The starting design is an 86-residue minibinder with two main helices, set against a PEP-CTERM protein-sorting domain-containing protein from Cyanophyceae.

Target: MKNLALLSAIALTTTSGLVFGTMQTASALTWNWNYSGTGIEAIGTFTTDNTSDDLGFYQILGITGTRNGETITGLQPVGTPIPGNEPFNVDNLISLNTQQLTGDGFGYSTSGGNYSSPFFANFLPTPNYLEVFSVPPLIPGFENLGTEDSELPISFSASIITVPEPTSILSLFALATVCVPSALKRNKPSKLTDKKLEKVS

Starting binder: QSPVNMEGLTRAEKEELNGIVRLEYRAIRAAFEAEYEPLKAEYLELMELKEKGEITEEQQARLEEVIAQMVALPKAKKAQVKGIGQ

In silico complex, binder last:
Amino acid sequence: MKNLALLSAIALTTTSGLVFGTMQTASALTWNWNYSGTGIEAIGTFTTDNTSDDLGFYQILGITGTRNGETITGLQPVGTPIPGNEPFNVDNLISLNTQQLTGDGFGYSTSGGNYSSPFFANFLPTPNYLEVFSVPPLIPGFENLGTEDSELPISFSASIITVPEPTSILSLFALATVCVPSALKRNKPSKLTDKKLEKVS
Amino acid sequence: QSPVNMEGLTRAEKEELNGIVRLEYRAIRAAFEAEYEPLKAEYLELMELKEKGEITEEQQARLEEVIAQMVALPKAKKAQVKGIGQ
Repeated sequence: MKNLALLSAIALTTTSGLVFGTMQTASALTWNWNYSGTGIEAIGTFTTDNTSDDLGFYQILGITGTRNGETITGLQPVGTPIPGNEPFNVDNLISLNTQQLTGDGFGYSTSGGNYSSPFFANFLPTPNYLEVFSVPPLIPGFENLGTEDSELPISFSASIITVPEPTSILSLFALATVCVPSALKRNKPSKLTDKKLEKVS
Repeated sequence: QSPVNMEGLTRAEKEELNGIVRLEYRAIRAAFEAEYEPLKAEYLELMELKEKGEITEEQQARLEEVIAQMVALPKAKKAQVKGIGQ
């Protein structure tokens, strides 16, 4: 009955561990995102920098996931439109604000040769998220011309993946255990040596 | 971003113009879809006949005409979208 909660916790832990470990040197954040609508199911991760702009937006630098069973194959470059959605460029920005996407939104390609661009549509009578989904023409040699197949309402949500910081916890424990033995051995008779090593002013 | 120059505008003015541009674009897209979807359906029918070896010379000529239109329409849409706000 509640087996999905257990599986979700395991999957999140595994995914977070792998993604977090690979980005250790880059000072990056990983986000979970998902959206759904009529005939639309998409889920994945973002990688962003760890610094937001003055309005609370982070730059999306990478994307993974699936849409309707198709694998996401790439992030749309900032300042370009997905094929078929000209001239509406993506900004690839994400926030924790109530409006998580801008009016430009983000974009991606899929393994089916299609394109998607979720964004916040302020022009609707009740402002809401929309997805533009573009499918290229079926004609051989013109697959990259892209067309707009839909622009449909979606429910979009994203959150930063939070994990325990084991290094911080281990560092505190390590300091506590090391300090106790070191304090008992404060008779570093090489105190003269230790003082030289410890601080030279 | 929008094809309309938004420099020097307040946030409220930018939002209003962006909404107008989006609404014009939606009208262009609806007209495109109304014209493209019947061509796509005809393309798929004629290609099925061709794969079965059942396509006539007249149908082959129509297929080539449909292909030419399906290539031209996305390009015409791109040109029309560039004219938004003109």

Helix 1 makes most of the contacts, with V21, R22, L23, Y25 and R26 spread over the target's F88, F119, F123 and E151. From helix 2, M70 meets target I139, while V81 joins the binder's P3 against target P87. All structures and binding effects here are model predictions, and experiments could disagree.

## Mutant 1: positions 29 and 33

The mutations are R to T at position 29 and E to S at position 33. R29 grazes target S150 and E151, and E33 has no steady partner. With both adopted, the binder is predicted to bind more loosely. No reliable pose emerges, so the cause is unclear. The starting design remains the current lead.

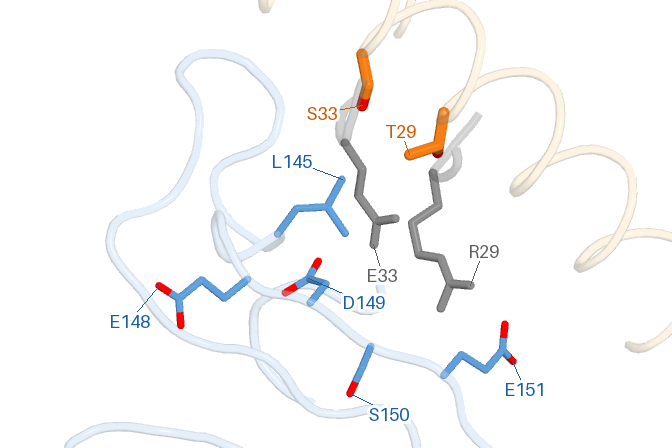
R29T and E33S near target D149, S150 and E151, with old side chains gray, new ones orange and target residues blue. These views use one predicted model apiece and draw its polar contacts as dashes; only those that persist from model to model count as bonds in the text.

## Mutant 2: positions 1 and 22

Next come Q to K at position 1 and R to V at position 22. Q1 brushes target P87 and N89, while R22 lies against target F88, F119 and F123 and hydrogen-bonds to the G103 backbone. The predicted effect on binding is strongly negative, and both are dropped. The pose is uncertain, but valine plausibly lacks the reach for arginine's contacts.

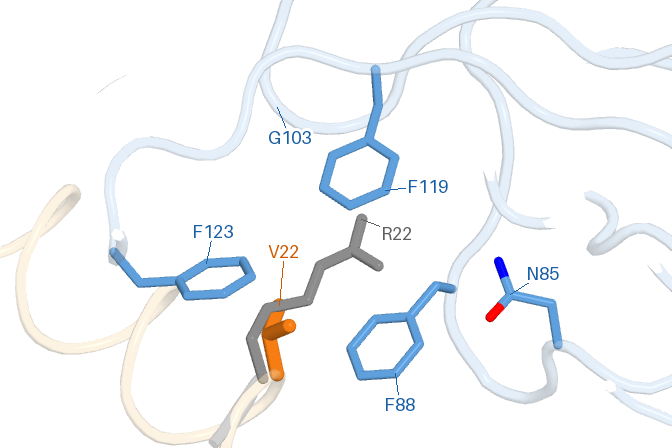
R22V laid onto the earlier pose, near target F88, G103, F119 and F123.

## Mutant 3: positions 15, 74 and 81

This combines E to D at position 15, P to L at position 74 and V to I at position 81. E15 skims target N122, P74 has no steady contact, and V81 rests on target P87. The set is computed to be highly favorable for binding and becomes the current lead.

D15 hydrogen-bonds to the target's G103 backbone, despite the like charge of nearby D104. L74 packs against target P137 and L145, and I81 against target E86. The binder's R11 also gains target T102, and its Y25 and R29 engage target D149. Replacing proline may steady helix 2, but no single mutation can take the credit.

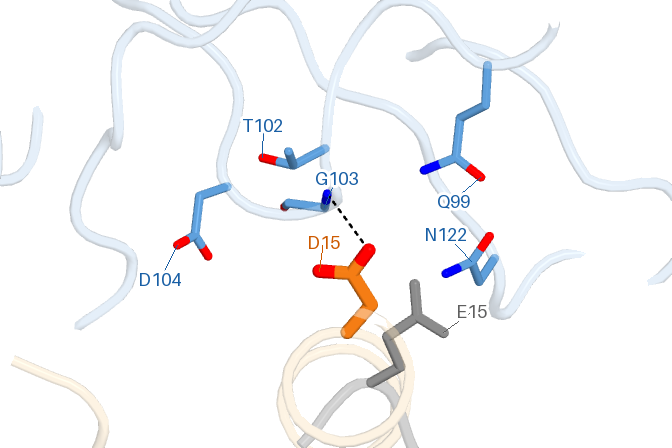
E15D near target G103, D104 and N122, with the old binder laid onto the new pose.

## Mutant 4: position 26

Here it is R to K at position 26. R26 packs against target F123 and E151, forming a salt bridge with the latter. The mutation compromises predicted affinity and is not kept. K26 retains only the E151 packing, suggesting that arginine's reach and flat guanidinium matter beyond its charge.

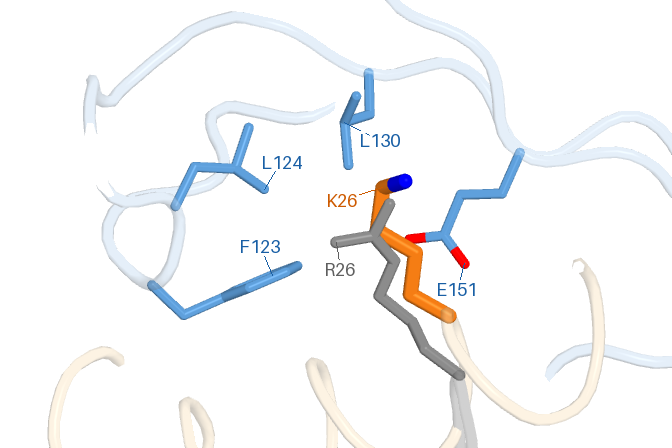
R26K beside target F123 and E151.

## Mutant 5: positions 15 and 19

Now take D to E at position 15 and G to K at position 19. D15 bonds to the target's G103 backbone, and G19 just reaches target F123. The modelled binder holds on more loosely, so the current lead stays. K19 packs against F123, but E15 has no steady contact, and binder R11 and N18 lose target T102 and D104, respectively. The shorter aspartate may fit this loop better, though K19 could also be responsible.

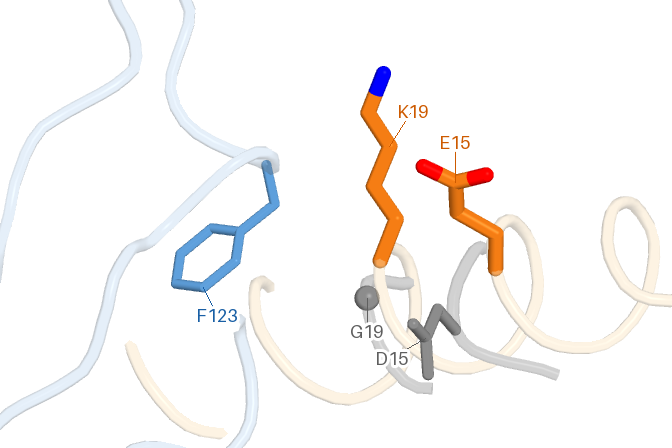
D15E and G19K with target F123, the old binder laid onto the new pose.

## Mutant 6: positions 14 and 29

The changes are K to H at position 14 and R to M at position 29. K14 has no regular partner, while R29 forms salt bridges with target D149 and E151. The computed effect is about neutral, and neither is carried forward. H14 hydrogen-bonds to target D104 and M29 packs against D149, perhaps offsetting the lost salt bridges.

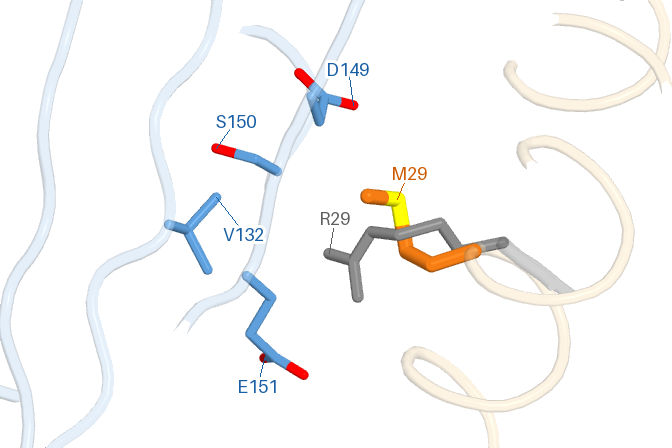
R29M near target D149 and E151.

## Mutant 7: position 70

This one is M to R at position 70, where methionine leans on target I139. It is predicted to be highly unfavorable for binding and is discarded. R70 hardly meets I139, and binder Y25 loses its hydrogen bonds to target G84 and D149. A charged group probably suits this greasy spot poorly.

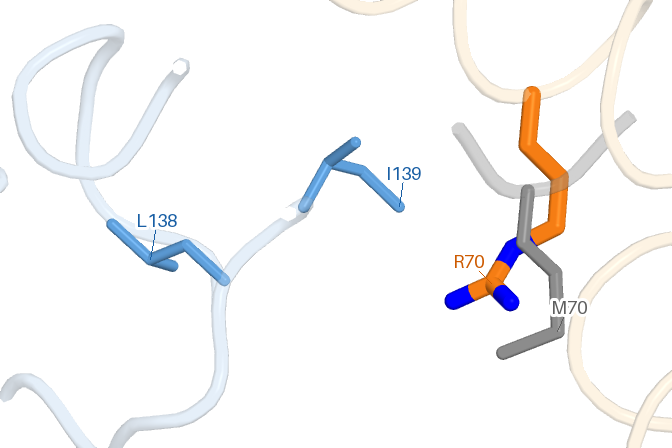
M70R beside target L138 and I139.

## Mutant 8: position 40

Next is K to Y at position 40. K40 lies along target L138 and forms a salt bridge with target E148. The mutation sharply cuts predicted affinity, so lysine stays. Y40 only grazes L138. Lysine likely fits because it offers both a hydrocarbon stem for the leucine and a charge for the glutamate.

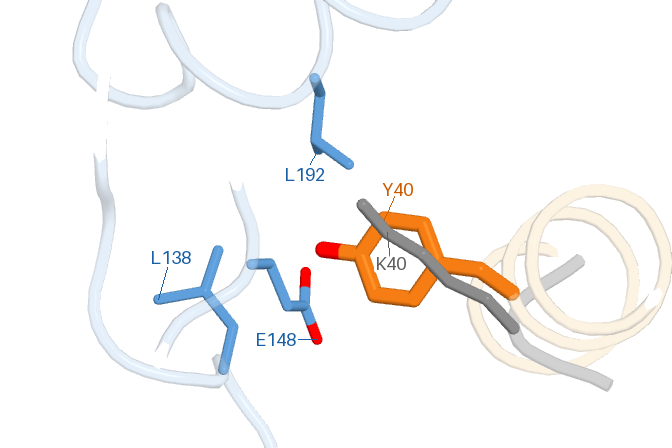
K40Y near target L138 and E148.

## Mutant 9: positions 23 and 43

This pairs L to F at position 23 with Y to F at position 43. L23 contacts target F123, and Y43 contacts target L138. With both in place, binding is expected to loosen, and they are dropped. Each phenylalanine only skims the old partner, and binder R22 loses its bond to target G103. Shape may matter more here than added hydrophobicity.

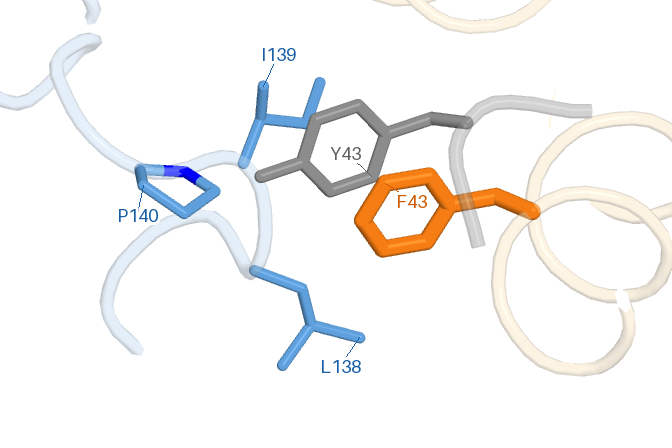
Y43F near target L138, I139 and P140.

## Mutant 10: positions 14, 22 and 67

The mutations are K to R at position 14, R to Y at position 22 and I to D at position 67. K14 has no steady contact, R22 spans target F88, F119, F123 and G103, and I67 brushes target I139. The modelled effect is strongly negative, leaving the current lead in place. No dependable pose results. Losing R22 is a suspect again, as is putting an acid beside I139.

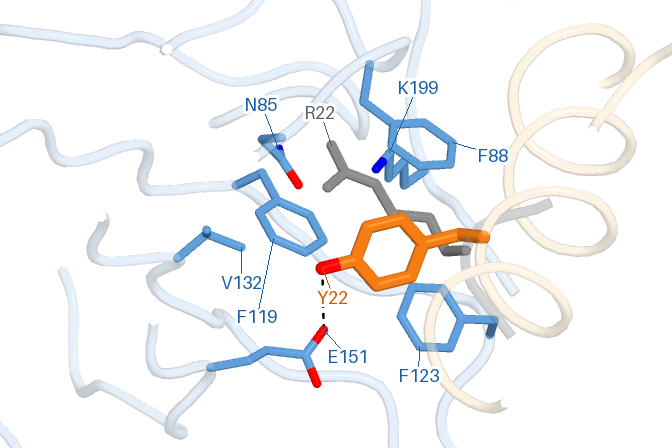
R22Y near target F88, F119 and F123.

## Mutant 11: position 11

Here the change is R to K at position 11. R11 forms salt bridges with target D53 and D91 and packs against target L55 and T102. The swap is computed to be unfavorable and is not kept. K11 holds no steady contact, so this site probably needs arginine's longer, broader side chain.

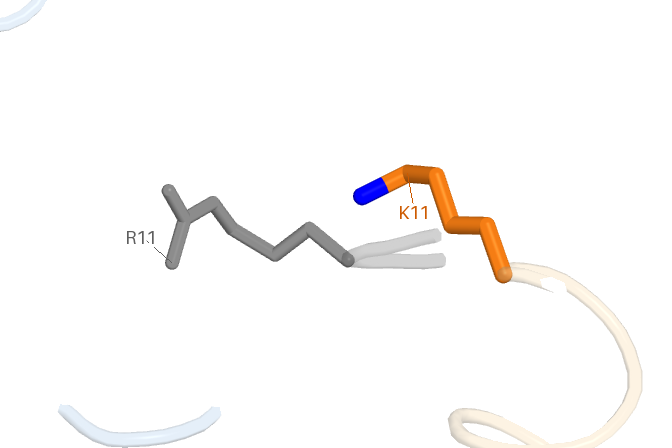
R11K with the old binder laid onto the new pose and no target residue close enough to draw.

## Mutant 12: positions 1, 67 and 77

This combines Q to N at position 1, I to R at position 67 and K to Y at position 77. Q1 makes a backbone hydrogen bond to target N89, I67 skims target I139, and K77 bonds to the target's T147 backbone and pairs with D149. The set lowers predicted affinity and is dropped. N1 loses contact, while R67 packs against I139 and Y77 against T147. That packing may not repay the lost polar bonds.

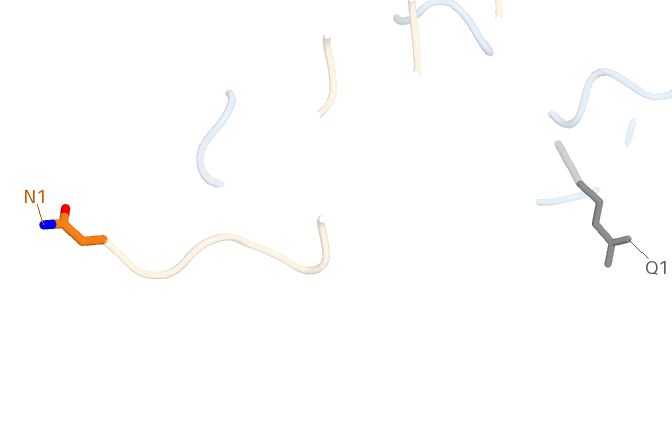
Q1N with the old binder laid onto the new pose and no target residue within drawing range.

## Mutant 13: positions 23 and 26

Now try L to K at position 23 and R to Y at position 26. Both original residues contact target F123, and R26 also pairs with target E151. The binder is predicted to bind far more loosely, so neither is kept. K23 makes no steady contact. Y26 packs against both target residues and hydrogen-bonds to E151, but cannot form a salt bridge. Losing that bridge and the leucine packing could each contribute.

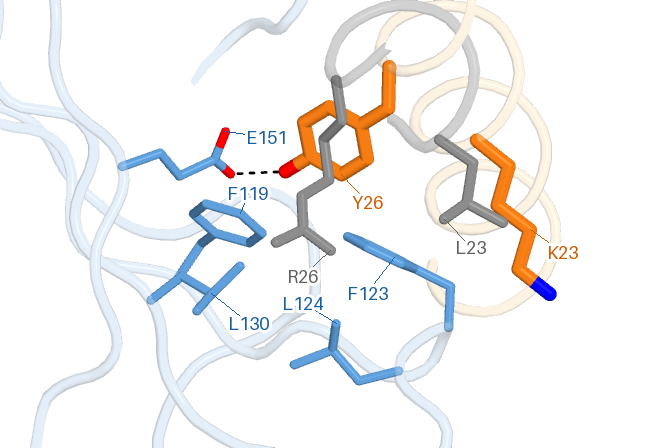
R26Y and L23K near target F123 and E151.

## Mutant 14: position 25

This is Y to K at position 25. Y25 rests on target F88 and hydrogen-bonds to target D149 and the G84 backbone. The predicted effect is positive, making this the current lead. K25 keeps F88 and G84, trading D149 for the target's E86 backbone. Binder R22 also gains a bond to target N85, and binder I84 meets target P87. A flexible amine probably suits this loop's backbone carbonyls.

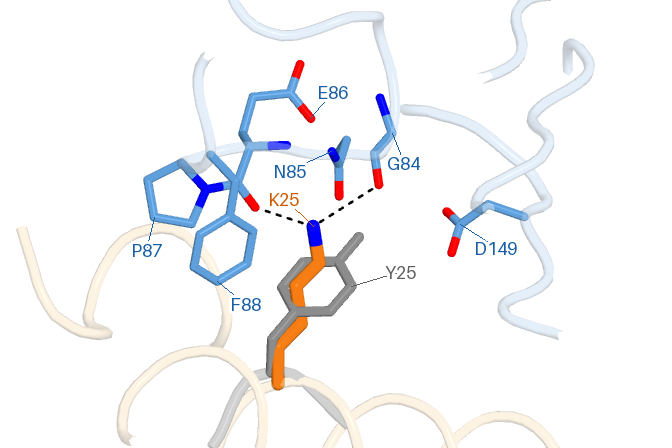
Y25K among target G84, E86, F88 and D149.

## Mutant 15: positions 21 and 77

The mutations are V to Y at position 21 and K to R at position 77. V21 touches target F88, while K77 bonds to the target's T147 backbone and pairs with D149. The pair is computed to favor binding and becomes the current lead. Both new residues keep the same partners, with small gains and losses elsewhere, so the contacts don't explain the improvement.

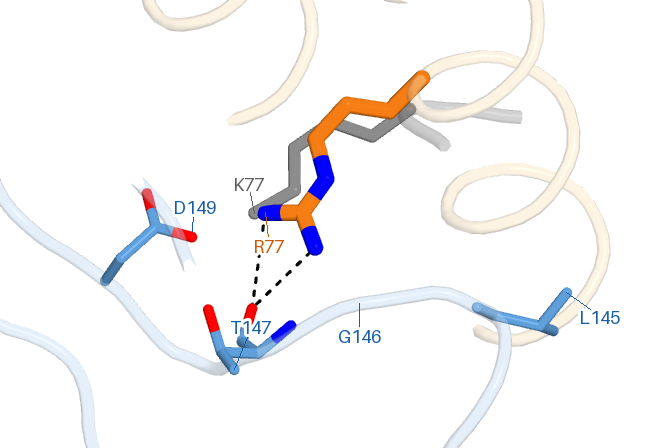
K77R near target T147 and D149.

## What this target wants

The best design is mutant 15, which carries the mutations from mutants 3 and 14 along with its own. It has a confidently modelled interface and is predicted to bind far better than the start.

Final binder: QSPVNMEGLTRAEKDELNGIYRLEKRAIRAAFEAEYEPLKAEYLELMELKEKGEITEEQQARLEEVIAQMVALLKARKAQIKGIGQ

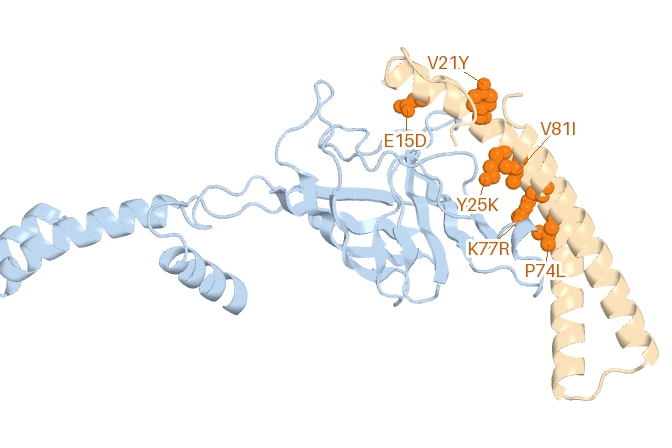
The final complex, with the target pale blue, the binder pale orange and changed side chains as orange spheres.

The predictions favor long, positive side chains that pack as well as make polar bonds: R11 by target L55 and T102, R22 across the target's phenylalanines, K25 at its G84 to F88 loop, R26 at its E151 and K40 at its E148. R77 serves target T147 and D149. R29 also pairs with the acidic strand but seems more negotiable.

They also favor nonpolar packing, with L23 on target F123, Y43 and M70 on target L138 and I139, and L74 on target L145. D15, Y21, L74, R77 and I81 all arrived in combinations, so their individual value is uncertain.

The predictions argue against lysine at positions 11 and 26, arginine at 70 and tyrosine at 40. Replacing R22 or L23 also looks risky, although each was only changed alongside other residues.